# Mutating a minibinder against an Arm DNA-binding domain

The starting design is an 84-residue helical minibinder that sits against loops of an Arm DNA-binding domain-containing protein from Bacteroidota. All structures and binding effects described here are inferred by computation, not observed in experiments.

Target (possibly one domain of the protein): MKTQNCTFGVIFYLKKQKTTAQGTAPIYARVTVNGKRTEISVKRSVAVLGWDAKKGLAKGSREETAELNRFLARFKAKIIDAYQELVLSGNTVDGAVIRERVTGSAQSGRTLGSLELQLKSGDFLCC

Starting binder: QETLFEAGERLFKRLAKKYSKKELYEMLREFIKELDDDNKEWAKEIFEEYGEEVYIGVLANLAKITGKGKKIAKEVKKVMAEEQ

This is the structural model for those sequences.
């Protein structure tokens, strides 16, 4: 009947090709929905040598590190919330829609009409 | 804004006036050994994409920035202090 097994994942990584002369690189989130990847800029940077690639967070116990890791946790929570809202509303779950909700909410969001149109699709067979 | 790779190329040219590539590799040995596996792989990618001179300069710059690899970090500091 319905498929229950949508795959969803979020990791943080560095775009190392954009590393600055000071050794810092921008952080991105990779959102994966059913094997399809979407990237979202976190709009923060970190020293490449101070990044734990396995954990997707900054190394160490310094105050700046702790603040960054808290920000990343909040950013991830926004992504998860957007995913869950799409699932609960019965809309097709798409990384590009998640990206728009996460980045758009910083500007007081998009119009509710735009969200309503997505909800009307009713096409949520695959998560 | 200057990239790490552009800065690395520029630094290599300055270091090469004083040291051979063999000498630079010997100074970098300590720093390279201290890199974790992810960063060792990244260094290999830098060599493959940008070439040996950028690779040496990037690693030398990173050693200076982090203070690791004491020998190379010290020599990079000297070279940068001589810069106009």
């Amino acid at each position: 009947m319905k498929t229950q097994n949508c795959t969803f994942g979020v990791i943080f990584y560095l775009k190392k090709q954009k590393t600055t002369a000071q050794g810092t690189a921008p952080i991105y989130a990779r959102v994966t929905v059913n094997g399809k990847r979407t990237e979202i800029s976190v709009k923060r940077s970190v020293a490449v040598l101070g990044w734990d690639a396995k954990k997707g967070l900054a190394k160490g116990s310094r105050e700046e590190t702790a603040e960054l890791n808290r920000f990343l946790a909040r950013f991830k929570a926004k992504i998860i919330d957007a995913y869950q809202e799409l699932v609960l509303s019965g809309n097709t779950v798409d990384g590009a829609v998640i990206r728009e909700r996460v980045t758009g909410s910083a500007q007081s969001g998009r119009t509710l009409g735009s969200l309503e149109l997505q909800l009307k699709s009713g096409d949520f067979l695959c998560c | 804004q200057e990239t790490l790779f552009e800065a690395g190329e520029r630094l290599f040219k300055r270091l090469a006036k004083k040291y051979s590539k063999k000498e630079l590799y010997e100074m970098l040995r300590e720093f390279i050994k201290e890199l974790d596996d992810d960063n060792k792989e990244w260094a290999k990618e830098i060599f493959e994409e940008y070439g040996e001179e950028v690779y040496i300069g990037v690693l030398a710059n990173l050693a200076k920035i982090t203070g690791k690899g004491k020998k190379i970090a010290k020599e990079v500091k000297k070279v940068m202090a001589e810069e106009q």

The binder's Glu2 and Leu4 form backbone hydrogen bonds with the target's Ala21 and Thr19, respectively. Binder residues Phe5, Ala7 and Ile65 rest against target Gln17, Ala21 and Gln22, and binder Asn61 hydrogen-bonds to the Ala21 backbone.

The binder's Phe31, Asn39 and Thr66 gather around target Leu49, while its Trp42 lies against target Lys16 and Val48. Binder Asp36 and Asp38 form salt bridges with target Lys59 and Lys16. Each round mutates the parent, meaning the best design so far.

## Round 1: D36P + L62V

Problem: Assess whether D36P + L62V is predicted to damage binding to the target.

Solution: It is; predicted binding suffers badly, and no reliable pose emerges. Proline cannot keep the salt bridge from the binder's loop residue Asp36 to target Lys59. Valine shortens Leu62 in helix 4, which grazes target Gly23 and Leu49. Either change could be responsible.

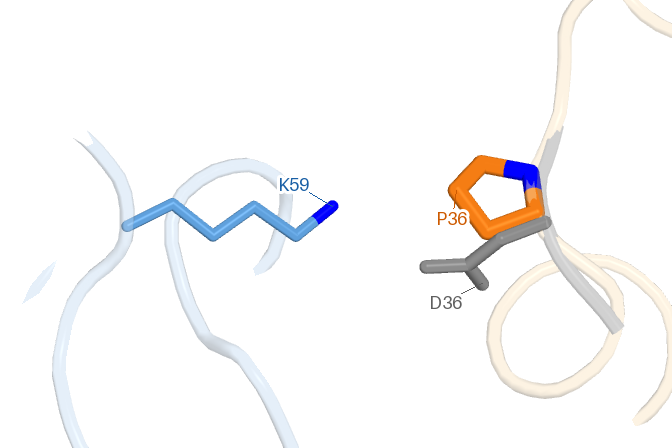
D36P near target Lys59, with the variant laid onto the parent's pose, the old side chain gray, the new one orange and the target blue. In every panel, a dashed line is a polar contact in that particular model; the description keeps to bonds found in a majority of the models.

## Round 2: L35F + D38N

Problem: Is L35F + D38N expected to increase the binder's affinity?

Solution: No; little change is expected, so the parent stays. Binder Leu35, in a loop, brushes target Leu49, whereas phenylalanine finds no stable contact. In helix 3, Asn38 trades the salt bridge with target Lys16 for a hydrogen bond to the target's Ala53 backbone. Gains and losses in nearby packing may cancel.

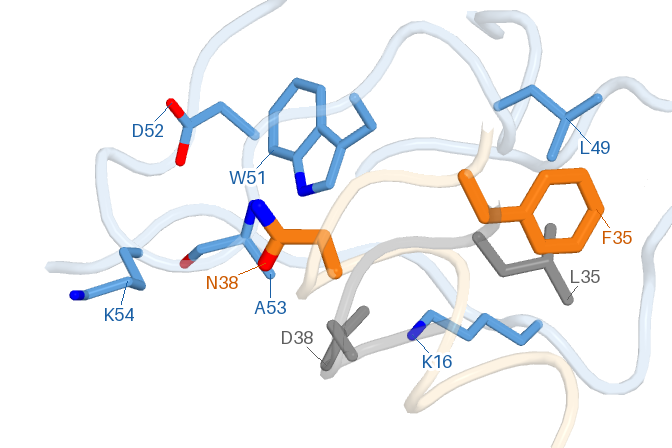
L35F + D38N with target residues including Lys16, Leu49 and Ala53.

## Round 3: N61F

Problem: Could I trouble you to assess whether N61F makes a better or a worse binder?

Solution: A much worse one is predicted, with no dependable pose. Binder Asn61, in helix 4, hydrogen-bonds to the backbone of target Ala21. Phenylalanine cannot make that bond, and its ring may crowd the loop.

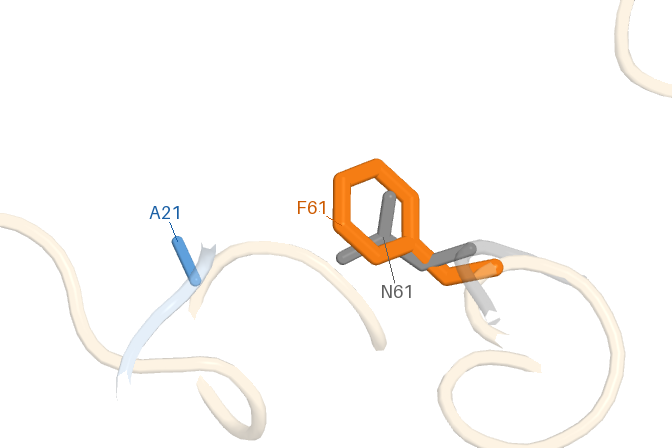
N61F beside target Ala21.

## Round 4: L4I

Problem: Assess whether L4I harms predicted binding.

Solution: It doesn't; predicted binding improves, and this becomes the parent. In helix 1, Ile4 keeps leucine's backbone bond and packing with target Thr19 and also reaches Ala21. Branching closer to the backbone may suit this loop better. Binder Gln1 also gains a hydrogen bond to target Gln22, and binder Leu62 settles against target Leu49.

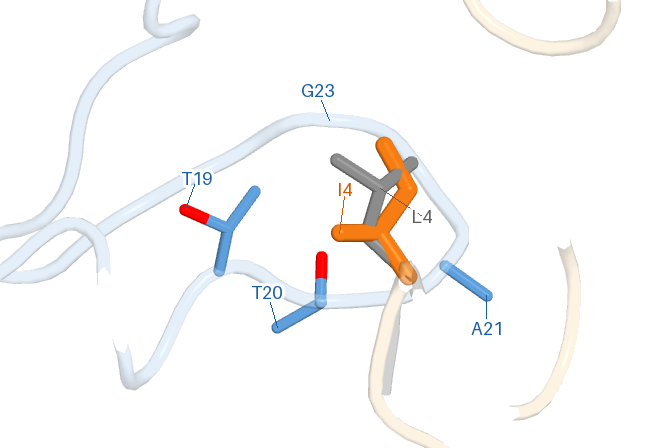
L4I beside target Thr19, Thr20, Ala21 and Gly23.

## Round 5: L62A

Problem: Is L62A expected to raise affinity for the target?

Solution: No; a large decrease is expected, and the pose becomes uncertain. Alanine is probably too short to replace the hydrophobic contact between binder Leu62 and target Leu49.

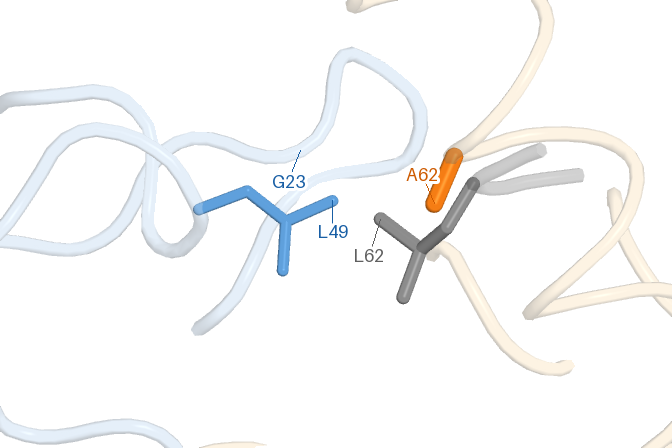
L62A near target Gly23 and Leu49.

## Round 6: L62G

Problem: Would you judge whether L62G makes a better or a worse binder?

Solution: A far worse one is predicted, again without a reliable pose. Glycine removes the side chain that meets target Leu49, and its flexibility may also loosen the binder's helix 4.

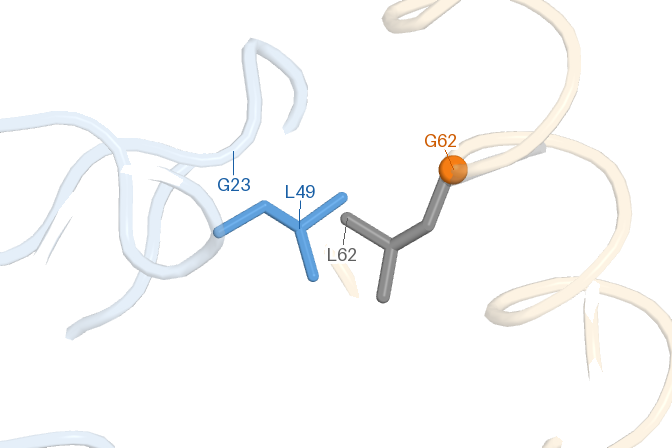
L62G near target Gly23 and Leu49.

## Round 7: L62Y

Problem: Assess whether L62Y is predicted to damage binding.

Solution: It is; predicted binding suffers severely, and no trustworthy pose remains. Tyrosine brings a large ring and a hydroxyl to the spot beside target Leu49. Since smaller residues also fare poorly, leucine's particular shape seems to matter, whether for the interface or for the binder's own fold.

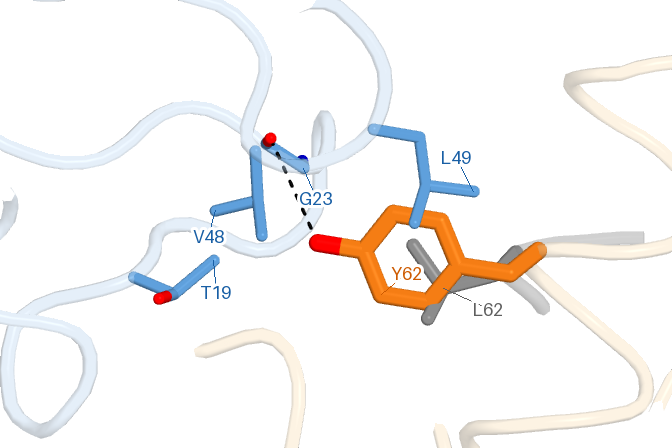
L62Y with target Thr19, Gly23, Val48 and Leu49.

## Round 8: A7Y + L35T

Problem: Is A7Y + L35T expected to strengthen binding?

Solution: No; a steep drop is expected. In the binder's helix 1, Tyr7 touches target Ala21 just as alanine does, so its bulk finds no new partner. Thr35 loses leucine's light touch on target Leu49. Binder Thr66 also leaves Leu49, and binder Asn39 loses the parent's hydrogen bond to target Lys16. The blame cannot be divided between the mutations.

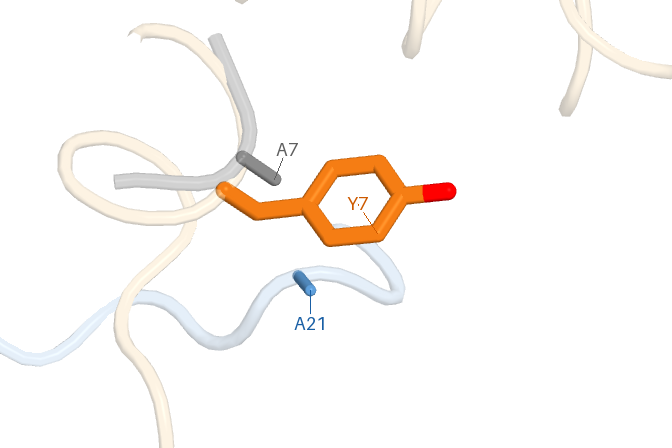
A7Y beside target Ala21.

## Round 9: I4F + T66L

Problem: Could you assess whether I4F + T66L gives a better or a worse binder?

Solution: A much worse one is predicted, with no credible pose. Both mutations enlarge binder side chains already in contact: Ile4 with target Thr19 and Ala21, and Thr66, in helix 4, with target Leu49. Crowding at either site is plausible.

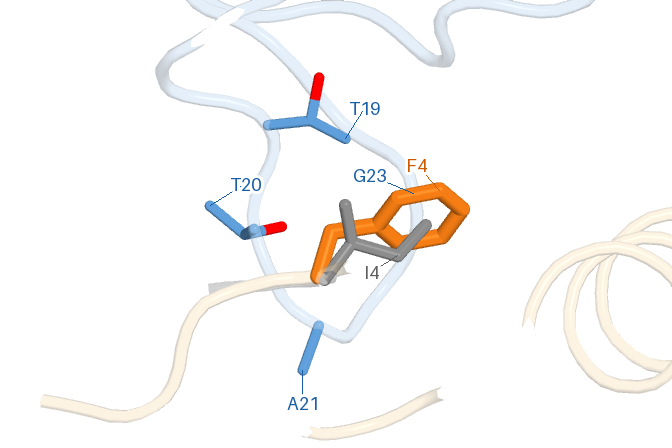
I4F with target Thr19, Thr20, Ala21 and Gly23.

## Round 10: E2K + L35F

Problem: Assess whether E2K + L35F weakens predicted binding.

Solution: It does; predicted binding suffers. In the binder's opening loop, Lys2 keeps the backbone bond to target Ala21 but loses glutamate's packing there, and Phe35 again lacks a stable contact. Binder Gln1 releases target Gln22, and binder Ala7 leaves Ala21. The charge reversal may be unwelcome near this lysine-rich target, though it is not tested alone.

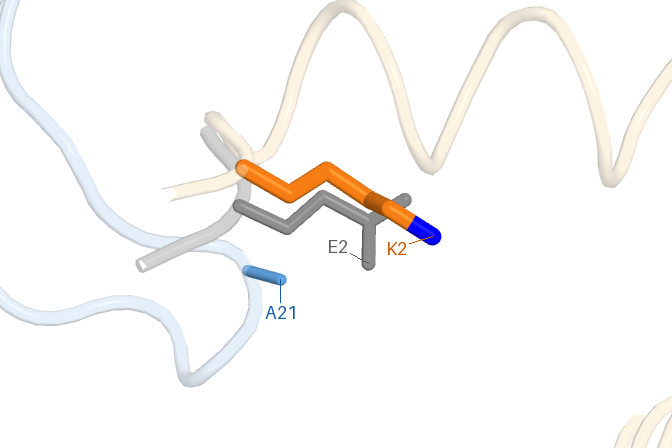
E2K beside target Ala21.

## Round 11: W42Y

Problem: Is W42Y expected to increase affinity?

Solution: No; a decrease is expected. In the parent's helix 3, Trp42 covers target Lys16, Thr19 and Val48. Tyrosine keeps Lys16 and Val48 but swaps packing against Thr19 for a hydrogen bond. Binder Asn39 shifts its bond from Lys16 to the target's Leu49 backbone, while binder Asp38 and Thr66 lose packing. Tryptophan's broader ring appears more valuable than the new polar contacts.

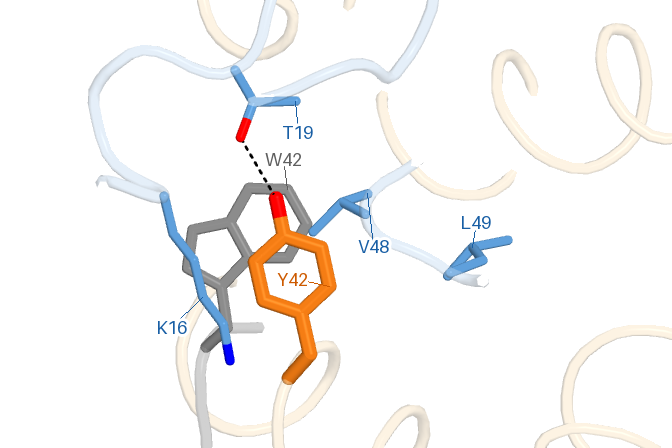
W42Y among target Lys16, Thr19, Val48 and Leu49.

## Round 12: I4F

Problem: May I ask whether I4F alone makes a better or a worse binder?

Solution: A far worse one is predicted. Binder Phe4 spreads across target Thr19, Thr20, Ala21 and Gly23, but the backbone bond to Thr19 disappears. So do binder Glu2's backbone bond to Ala21 and binder Gln1's contacts with target Thr20 and Gln22. The ring seems to pry the backbones apart, which extra packing does not repay.

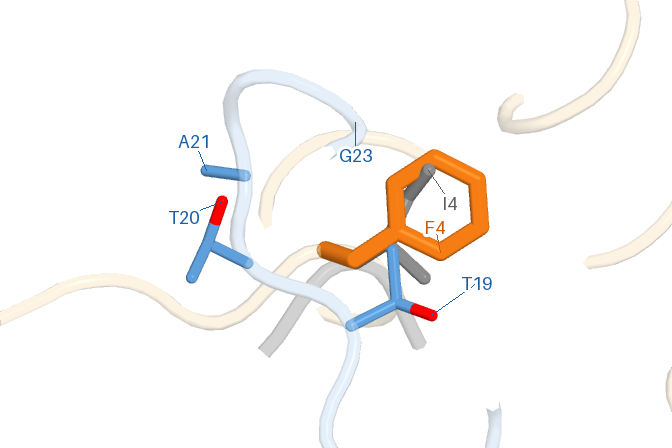
I4F against target Thr19, Thr20, Ala21 and Gly23.

## Round 13: T3Q + I4S

Problem: Assess whether T3Q + I4S is predicted to impair binding.

Solution: It is; predicted binding falls sharply. Binder Gln3, in the opening loop, skims more of the target than threonine does, from Gln17 to Ala21, without a firm contact. Ser4 keeps its hold on Thr19 but no longer reaches Ala21. Binder Phe5 and Leu62 also lose target Gln17 and Leu49. Serine may be too small and polar here, although T3Q could contribute.

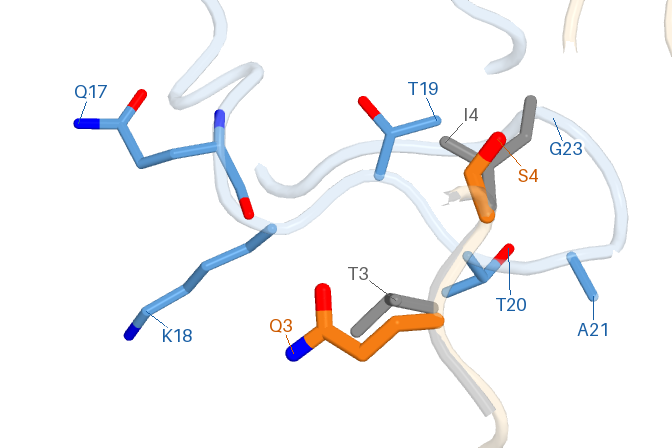
T3Q + I4S along target Gln17 to Ala21 and Gly23.

## Round 14: T3S + T66S

Problem: Is T3S + T66S expected to raise the binder's affinity?

Solution: Yes, an increase is expected, and this becomes the parent, with Ile4 retained. Each mutation removes a methyl group and keeps a hydroxyl. Binder Ser3 grazes target Thr19, Thr20 and Ala21 as threonine does, while binder Ser66 has only a faint contact with target Leu49 where threonine packs. These contacts do not explain the gain, and neither mutation can be credited alone.

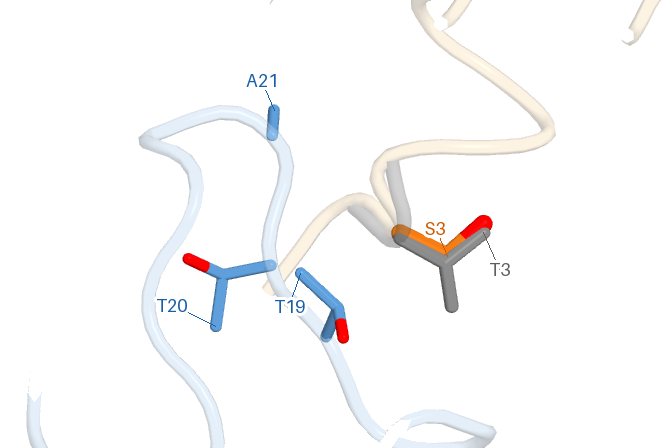
T3S beside target Thr19, Thr20 and Ala21.

## Round 15: Q1S + N39E

Problem: Could I trouble you to say whether Q1S + N39E makes a better or a worse binder?

Solution: A worse one is predicted. At the binder's tip, Ser1 loses glutamine's packing against target Thr20 and its hydrogen bond to Gln22. In helix 3, Glu39 gives up the hydrogen bond to target Lys16 for contact with Leu49 and a salt bridge with Lys59. The new charge pair apparently does not cover the losses.

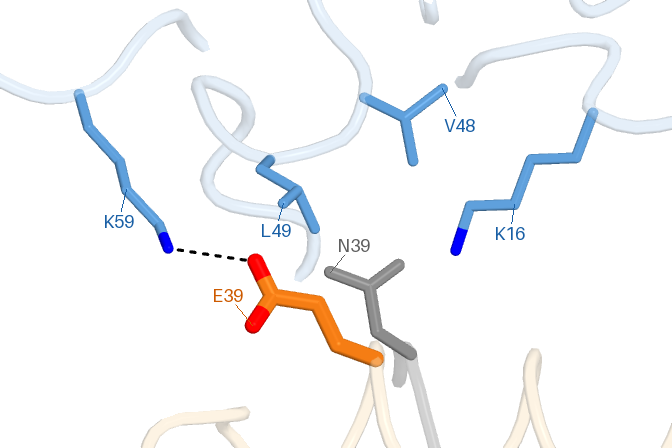
N39E among target Lys16, Val48, Leu49 and Lys59.

## Round 16: I4L + F5Y

Problem: Assess whether I4L + F5Y damages predicted binding.

Solution: It doesn't; predicted binding is stable, and the parent stays. Restoring binder Leu4 keeps the contacts with target Thr19 but gives up Ala21. Next along helix 1, Tyr5 keeps phenylalanine's packing against target Gln17 and adds a hydrogen bond to the Lys16 backbone. That bond may offset the loss of isoleucine.

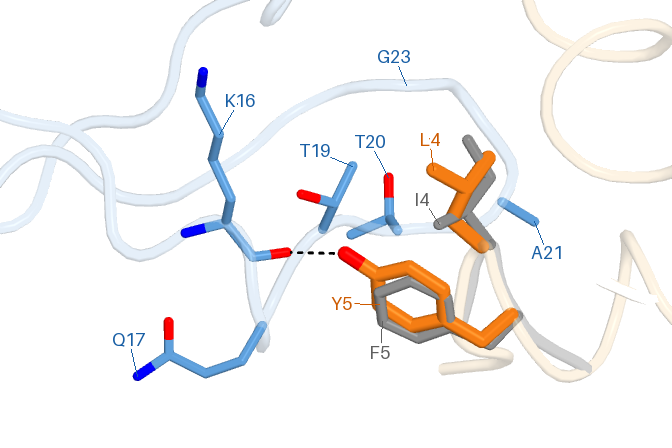
I4L + F5Y with target residues including Lys16, Gln17, Thr19 and Ala21.

## Round 17: L35A

Problem: Is L35A expected to increase affinity for the target?

Solution: No; a decrease is expected. Alanine loses binder Leu35's glancing contact with target Leu49. So light a contact hardly explains the result, and leucine may also support the binder's own loop.

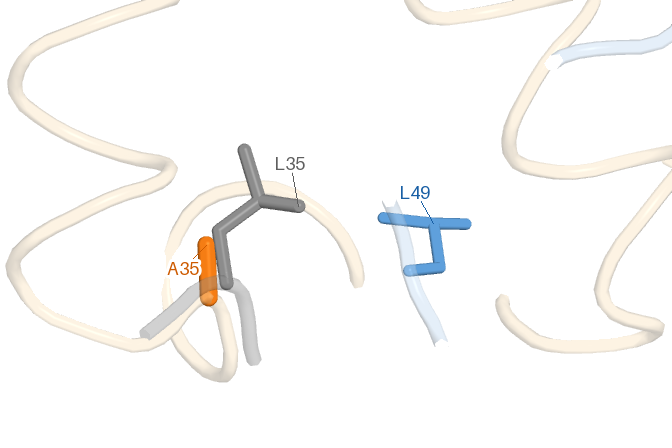
L35A near target Leu49.

## What this target wants

The best design comes from round 14 and carries T3S + L4I + T66S. It is predicted to bind far better than the starting design, with a confidently modelled interface.

Final binder: QESIFEAGERLFKRLAKKYSKKELYEMLREFIKELDDDNKEWAKEIFEEYGEEVYIGVLANLAKISGKGKKIAKEVKKVMAEEQ

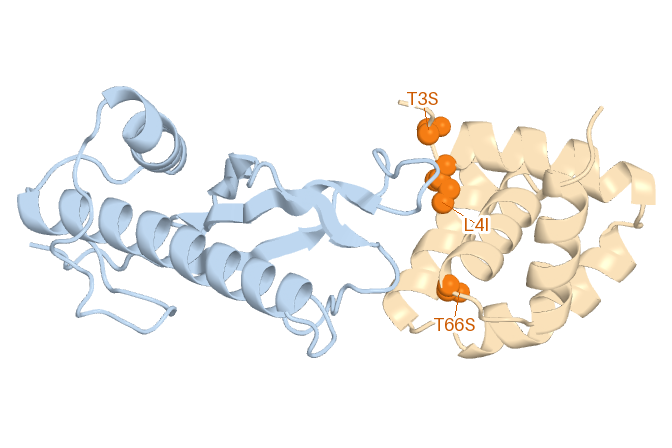
The final complex, with the target pale blue, the binder pale orange and the side chains that differ from the start as orange spheres.

The predictions favor a binder whose opening residues lie closely along the target loop from Thr19 to Gln22, with backbone hydrogen bonds from binder positions 2 and 4. Position 4 suits a medium, branched hydrophobic side chain, preferably isoleucine. Asn61 supplies a polar bond to the same loop. The best design also keeps Gln1, Glu2, Phe5, Ala7 and Ile65 in contact, and serines at 3 and 66 are favored as a pair.

Around target Val48 and Leu49, the predictions favor the broad ring of binder Trp42 and leucines at 35 and 62, even where their direct contact is light. Binder Phe31 also rests on Leu49. Binder Asp36, Asp38 and Asn39 give acidic or polar partners to target Lys59 and Lys16, though the salt bridge from Asp38 may be replaceable.

The predictions argue against phenylalanine at binder positions 4 and 61, much smaller or aromatic residues at 62, tyrosine at 42 and alanine at 35. They also disfavor adding side-chain contacts at the cost of the backbone pairing.